Q: The target is the Trm112p-like protein from Archaea.

Target sequence: MNKTMTDILACPIDKNHPLELFEINEKSDIVSEGVLFCPKCTRFYPIIEEIPIMLPDELRDKKQEMEFLENFKDKLPEKIITKAKPWHL

Starting binder sequence: HKDLRLARKIRNLIAELSDYIYDVFNEIGDDVGKAPKLKKAAEKKVKELTKKVDKLAKKSKKVGKLARKFLRLGAGFLGAISTIIARRQ

Predicted starting complex, target first:
Amino acid sequence: MNKTMTDILACPIDKNHPLELFEINEKSDIVSEGVLFCPKCTRFYPIIEEIPIMLPDELRDKKQEMEFLENFKDKLPEKIITKAKPWHL
Amino acid sequence: HKDLRLARKIRNLIAELSDYIYDVFNEIGDDVGKAPKLKKAAEKKVKELTKKVDKLAKKSKKVGKLARKFLRLGAGFLGAISTIIARRQ
């Protein structure tokens, strides 16, 4: 994901903008893994393979996203890892 | 051997999706008004690639995790475009 995408993306649930960007890995200014966080509803949206996964809860994969959180728990703040919606560690 | 070749083919389709997504987001970043037209094109592209992934995934359960990863990336990409469109309305 290009970092400038934060200028145009909004929370798919409440349309809140801007979303908070937390970079985990990047390549040439492209975020390959990270999190977009909505401070209004406290949902997180993972960035995987440079793609922000901007989906409502019913279309998301809990098992994959719990593995994502476990893999990167040391690189993300507590508000995401232990408190975020739709799920957390 | 068969499972390694199938996994490589699905990984190549993920890379093709990633390259396509990069181009689409750059176009939207340059002209956000193109997002509705680009979403229609993106839906067609994601559908085309999904058919290829599904065909490969039916040949072995061992690549099912990769196939699900592809499906999530495609759906997340379309969801992200949808948030851009919704924000401007």
């Amino acid at each position: 994901m290009n970092k400038t995408m934060t200028d145009i993306l909004a929370c798919p649930i409440d349309k809140n903008h801007p979303l908070e960007l937390f970079e985990i890995n990047e390549k040439s200014d492209i975020v390959s893994e990270g999190v977009l966080f909505c401070p209004k509803c406290t949902r997180f949206y993972p960035i995987i393979e440079e793609i922000p996964i901007m989906l409502p809860d019913e279309l998301r994969d809990k098992k994959q996203e719990m593995e994502f959180l476990e893999n990167f728990k040391d690189k993300l703040p507590e508000k995401i890892i232990t408190k975020a919606k739709p799920w957390h560690l | 051997h068969k499972d390694l070749r199938l996994a490589r083919k699905i990984r190549n389709l993920i890379a093709e999706l990633s390259d396509y997504i990069y181009d689409v987001f750059n176009e939207i970043g340059d002209d956000v008004g193109k997002a509705p037209k680009l979403k229609k094109a993106a839906e067609k592209k994601v559908k085309e690639l999904t058919k290829k992934v599904d065909k490969l995934a039916k040949k072995s359960k061992k690549v099912g995790k990769l196939a699900r990863k592809f499906l999530r990336l495609g759906a997340g990409f379309l969801g992200a475009i949808s948030t851009i469109i919704a924000r401007r309305q």

A: All structures and changes in binding discussed here are computed predictions, not laboratory measurements.

Q: What does I84L do in the binder's third helix?

A: It is expected to reduce affinity. I84 rests against the target's I8 and L9, and with leucine the binder has no reliable placement. Both side chains are hydrophobic, so isoleucine's shape may matter.

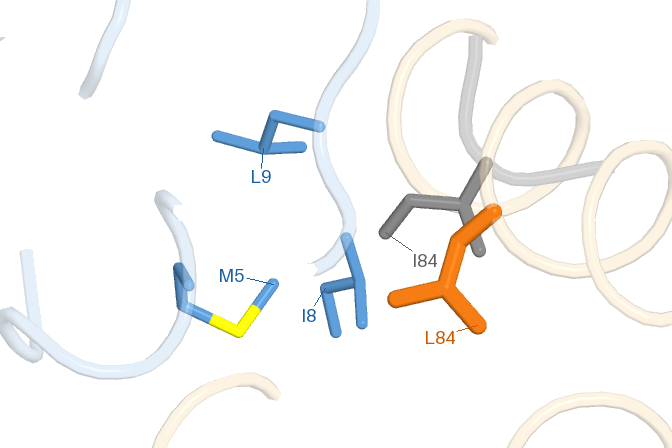
I84L near target M5, I8 and L9, with the old side chain gray, the new one orange and target residues blue. Dashes in these pictures mark polar contacts in a single prediction; the text follows the consensus of the predictions, so the two can differ.

Q: What about R72E together with R87T?

A: The pair is expected to reduce affinity. R72 hydrogen-bonds to the backbone of target L59 and touches D61, while R87 bonds to target H17 and the D7 backbone. The variant's pose is uncertain, and neither mutation can be singled out.

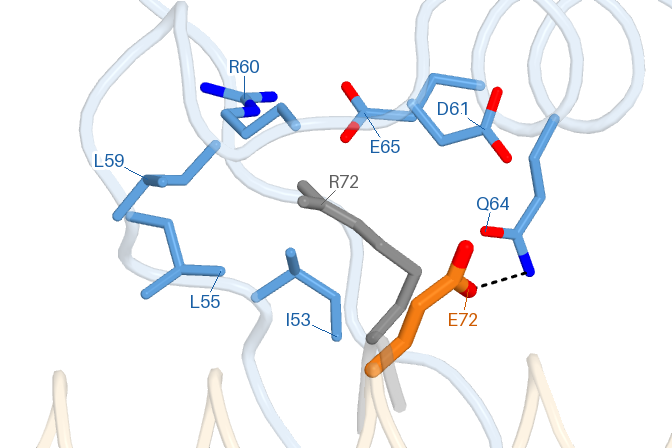
R72E with target L59, R60, D61, Q64 and E65.

Q: And A80F?

A: Reduced affinity is expected. The small methyl group of A80 meets target M54. A phenyl ring may crowd that spot, though there is no dependable pose to confirm it.

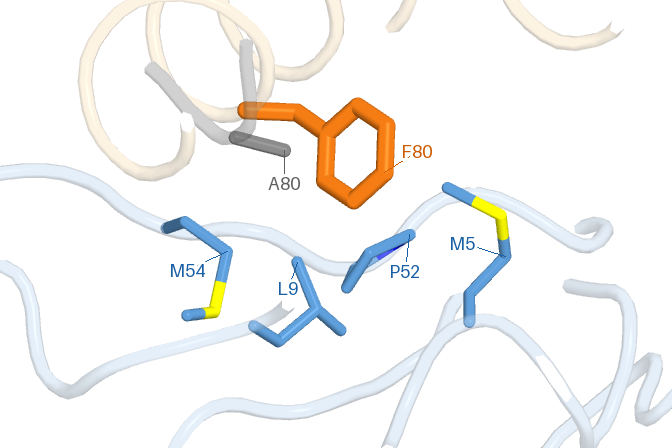
A80F among target M5, L9, P52 and M54.

Q: How does F25I with L73A fare?

A: This variant is expected to reduce affinity. F25, in helix 1, touches target M5 and P52, while L73, in helix 3, covers target I48, E49 and I51. Shrinking both plausibly removes hydrophobic packing, but the new contacts cannot be modelled with confidence.

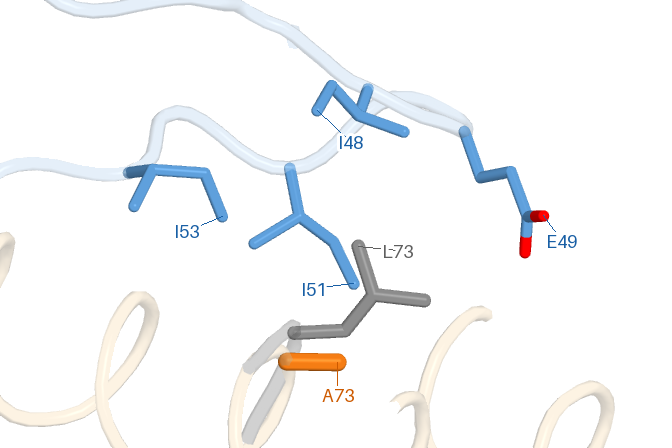
L73A beside target I48, E49, I51 and I53.

Q: What happens with R87W?

A: Tryptophan is expected to reduce affinity. R87 lies against target A10 and H17 and hydrogen-bonds to H17 and the D7 backbone. No clear pose emerges for the variant, but a rigid indole probably cannot reproduce arginine's reach and bonding.

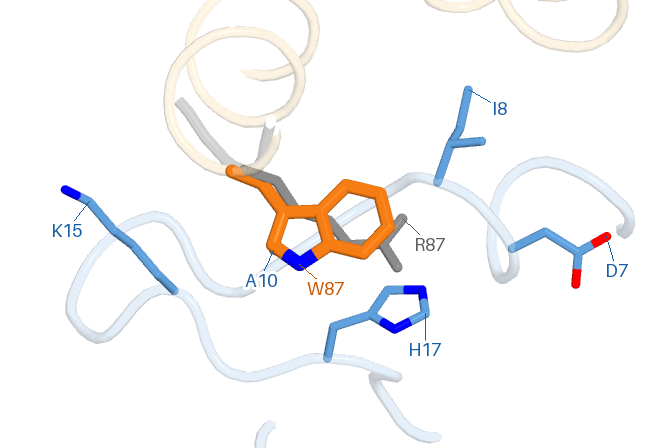
R87W near target D7, A10 and H17.

Q: And G76M, also in helix 3?

A: It is expected to reduce affinity. G76 just grazes the target stretch from I51 to L55. The variant's placement is unresolved, perhaps because the helix passes too close here to leave room for methionine.

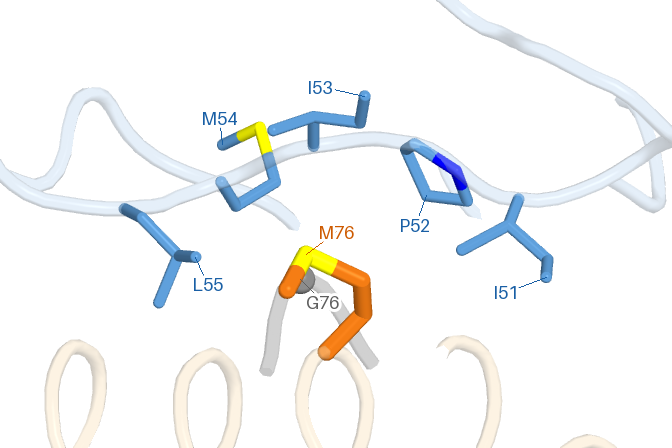
G76M alongside target residues I51 to L55.

Q: What comes of pairing A75V with I84T?

A: The expected result is reduced affinity. A75 touches target L55, and I84 meets target I8 and L9. Valine adds bulk, threonine adds polarity, and neither favors a helix, but without a trustworthy pose or separate variants the cause stays open.

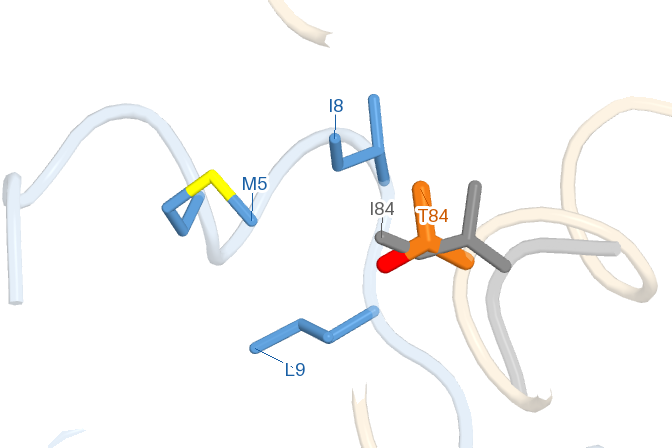
I84T, laid onto the earlier design's pose, with target M5, I8 and L9.

Q: What does S18R do in helix 1?

A: It is expected to enhance affinity greatly, and this variant becomes the incumbent. Serine hydrogen-bonds to the backbone of target E49, whereas arginine lies along E49 and E50 and forms a salt bridge with E49. A long, positive side chain appears to suit this acidic patch. Elsewhere, G76 gains a backbone-to-backbone hydrogen bond with target M54, and T83 gains packing against target A10.

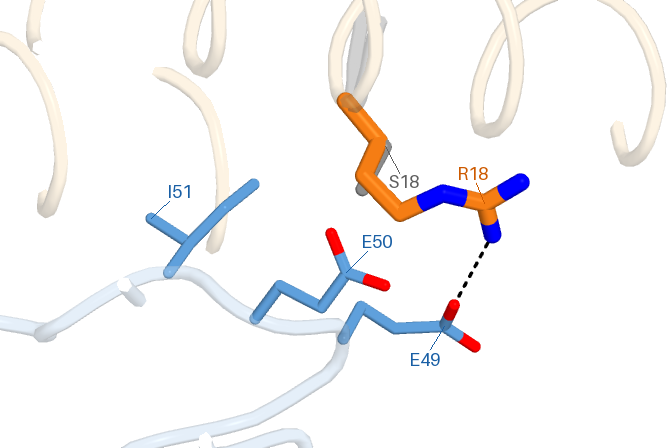
S18R beside target E49, E50 and I51.

Q: With R18 in place, what about K69N?

A: That is expected to reduce affinity. K69 leans against target E49 and forms a salt bridge with it, while asparagine offers only a hydrogen bond, suggesting that charge and length help. R87 also loses a bond to the backbone of target I8.

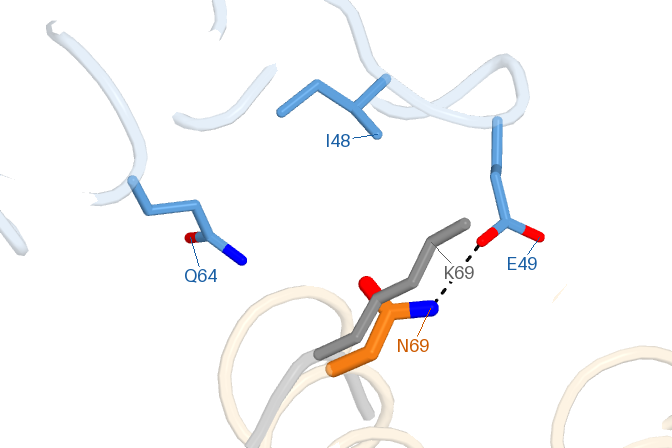
K69N with target I48, E49 and Q64.

Q: And R18F?

A: A large reduction in affinity is expected. Phenylalanine cannot replace the salt bridge to target E49, and the binder no longer has a convincing pose. Bulk alone seems insufficient here.

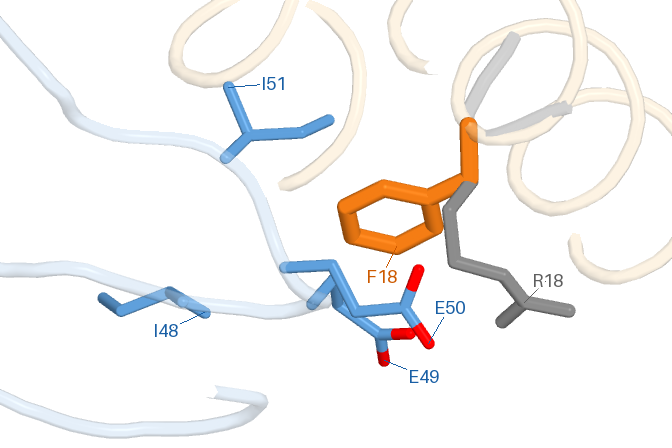
R18F, laid onto the earlier design's pose, near target E49 and E50.

Q: How do F25L and R72Q do together?

A: They are expected to reduce affinity. L25 keeps contact with target M5 but loses P52. Q72 touches target I53 and Q64, gives up arginine's hydrogen bond to Q64, and swaps its salt bridge with E65 for a hydrogen bond. Binder T83 and R87 lose bonds to the target backbone, and binder R68 approaches the like-charged target K63. This variant alone cannot apportion the loss.

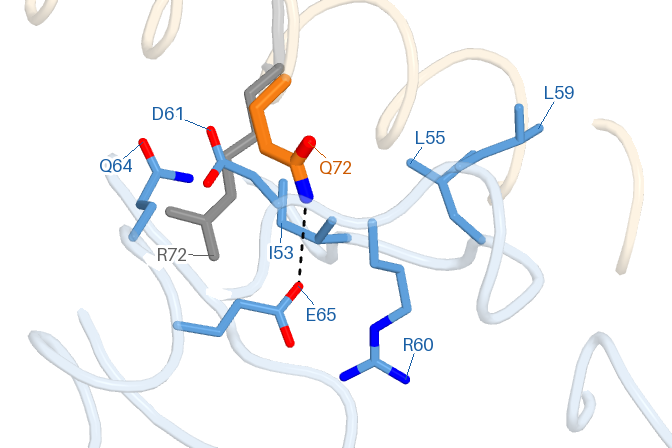
R72Q near target I53, Q64 and E65.

Q: What if F25L comes with G79A?

A: That combination is expected to reduce affinity sharply. Here L25 retains both target M5 and P52. G79 only brushes target M54, whereas A79 presses against target L55. Meanwhile binder A75 loses contact with L55, and G76 loses its backbone bond to M54. The added methyl may displace helix 3, though its effect is not isolated.

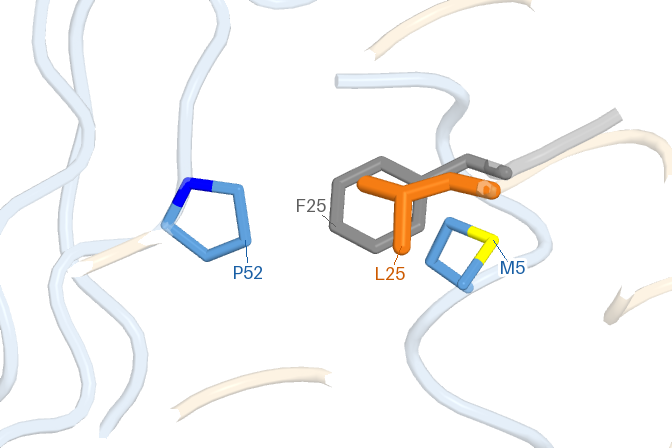
F25L with target M5 and P52.

Q: And R72Q by itself?

A: It is expected to enhance affinity and joins S18R in the incumbent. Arginine engages target Q64 and E65, but glutamine now hydrogen-bonds to the backbone of target L59 and D61 and touches R60 and D61. The shorter, neutral amide may fit this stretch better, even though R87 loses its bond to the backbone of target I8. This points to F25L as the liability when the two are combined.

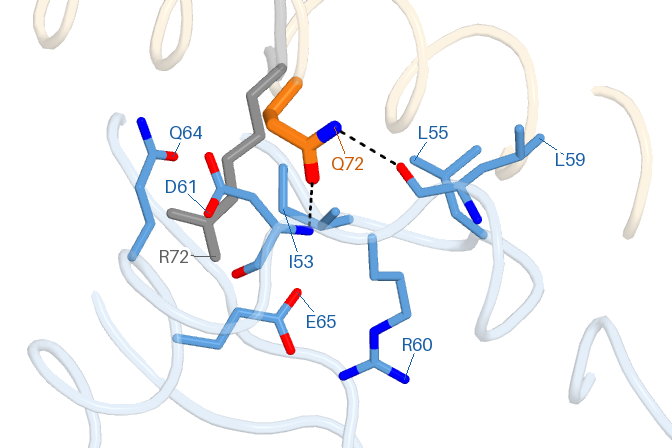
R72Q beside target L59, R60 and D61.

Q: What does L73D do to this incumbent?

A: It is expected to reduce affinity severely. L73 sits against target I48, E49 and I51, so aspartate would bring a negative charge beside hydrophobic side chains and another acid. That explanation is an inference, since the variant's pose is unreliable.

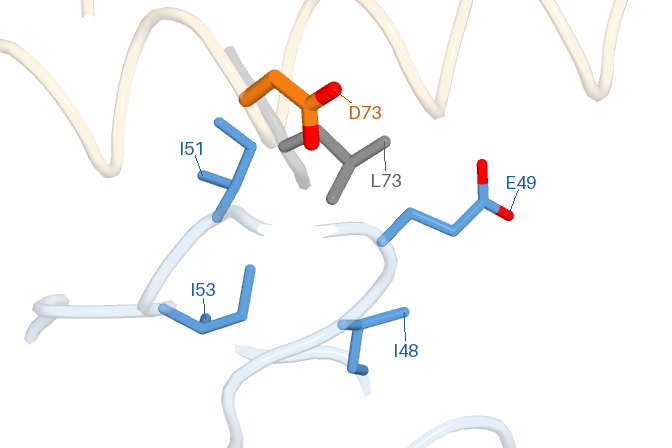
L73D among target I48, E49, I51 and I53.

Q: How about L73H with T83W?

A: Greatly reduced affinity is expected. Histidine makes the L73 contact more polar. Tryptophan replaces a compact threonine that touches target A10 and P12 and bonds to the A10 backbone. Either could be responsible, and no credible placement emerges.

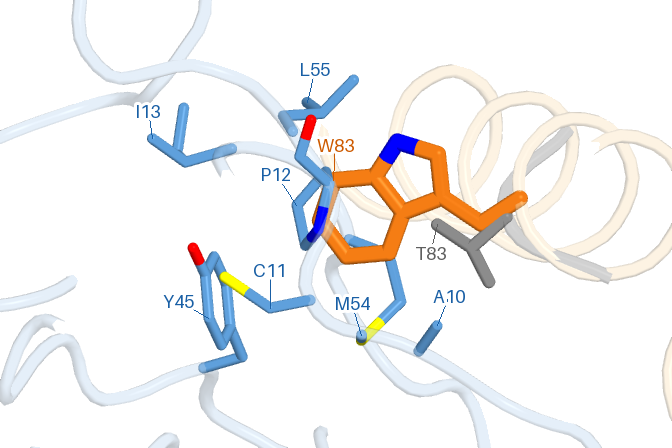
T83W, laid onto the earlier design's pose, near target A10, P12 and M54.

Q: What is the effect of A80L?

A: Leucine is expected to reduce affinity substantially. It reaches target M5, L9 and P52 as well as alanine's partner M54, and binder R18 and Y22 gain polar interactions with target E50. However, F25 loses target P52, R18 loses packing against target E49, and Q72 loses its bond to target L59. Together with A80F, this suggests that bulk here disturbs the wider fit.

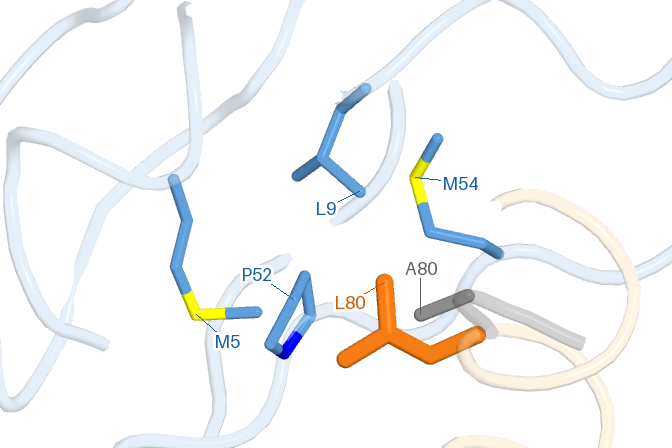
A80L with target M5, L9, P52 and M54.

Q: And R87F?

A: A steep reduction in affinity is expected. The ring still touches target A10 and H17, but loses contact with I8 and the hydrogen bonds to D7 and H17. Binder Q72 and G76 also lose bonds to the target backbone. As with tryptophan, an aromatic surface seems a poor substitute for arginine's polar tip.

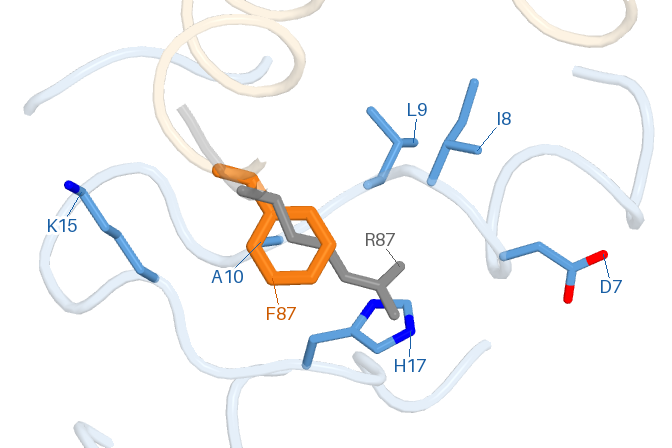
R87F near target D7, I8, A10 and H17.

Q: What about I14R in helix 1?

A: It is expected to reduce affinity greatly. Arginine keeps isoleucine's contact with target E49 and adds a salt bridge, but binder R18 and L73 both lose their packing against E49. The newcomer may compete for a glutamate that is already well served.

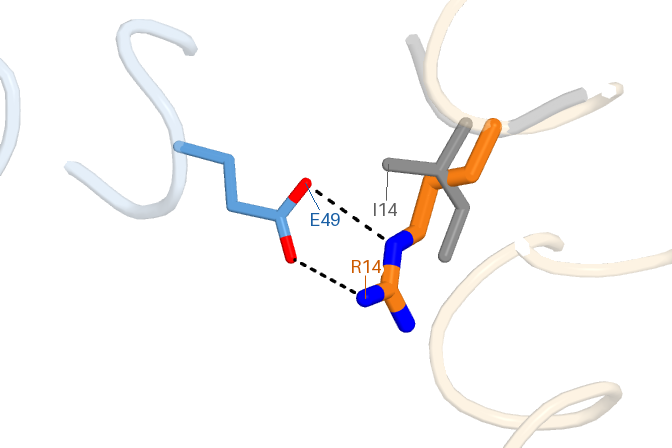
I14R beside target E49.

Q: How does I21A with R88H fare?

A: The pair is expected to enhance affinity and is carried into the incumbent. A21 preserves isoleucine's contact with target I51, while H88 meets target I8, where R88 has no stable partner. R87 gains a bond to the backbone of target L9 but loses the one to H17, and G76 loses its backbone bond to target M54. The new I8 contact may help, but neither mutation is assessed alone.

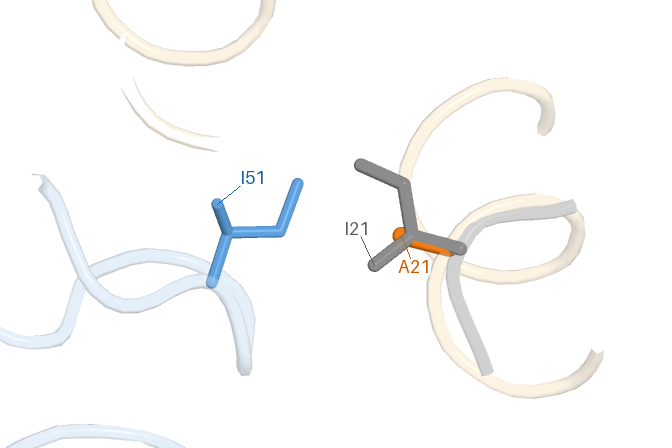
I21A beside target I51.

Q: Which design ranks best overall?

A: The one carrying S18R, I21A, R72Q and R88H. Together these are expected to enhance affinity greatly over the start, and the interface is predicted with confidence.

Final sequence: HKDLRLARKIRNLIAELRDYAYDVFNEIGDDVGKAPKLKKAAEKKVKELTKKVDKLAKKSKKVGKLARKFLQLGAGFLGAISTIIARHQ

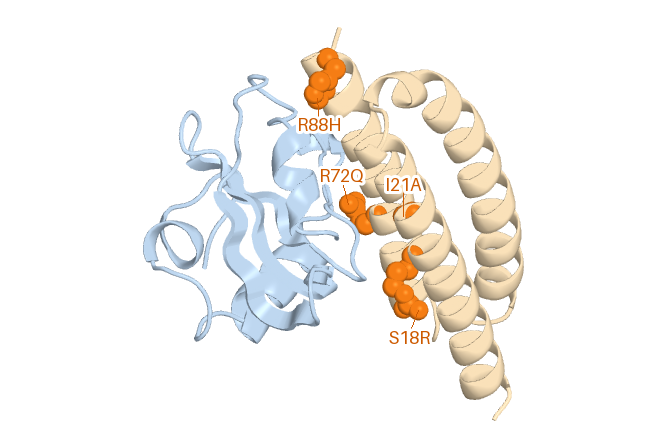
The whole final complex, with the target pale blue, the binder pale orange and side chains that differ from the start as orange spheres.

Q: What does this target want from a binder?

A: The predictions favor long, positive side chains at binder positions 18 and 69, both pairing with target E49. They favor hydrophobic packing from F25 against target M5 and P52, L73 against target I48 and I51, and I84 against target I8 and L9. The preferred polar contacts are Q72 near target R60 and D61, T83 bonding to the backbone of target A10, and R87 bonding to that of target D7 and L9. Positions 76 and 80, close to target M54, do best small, and A21 and H88 are favored as a pair.

The predictions argue against bulk at 76 or 80, aromatic rings at 18 or 87, an acid at 73, leucine at 25 or 84, and another arginine at 14. An added contact seems to help only if the rest of the interface can accommodate it.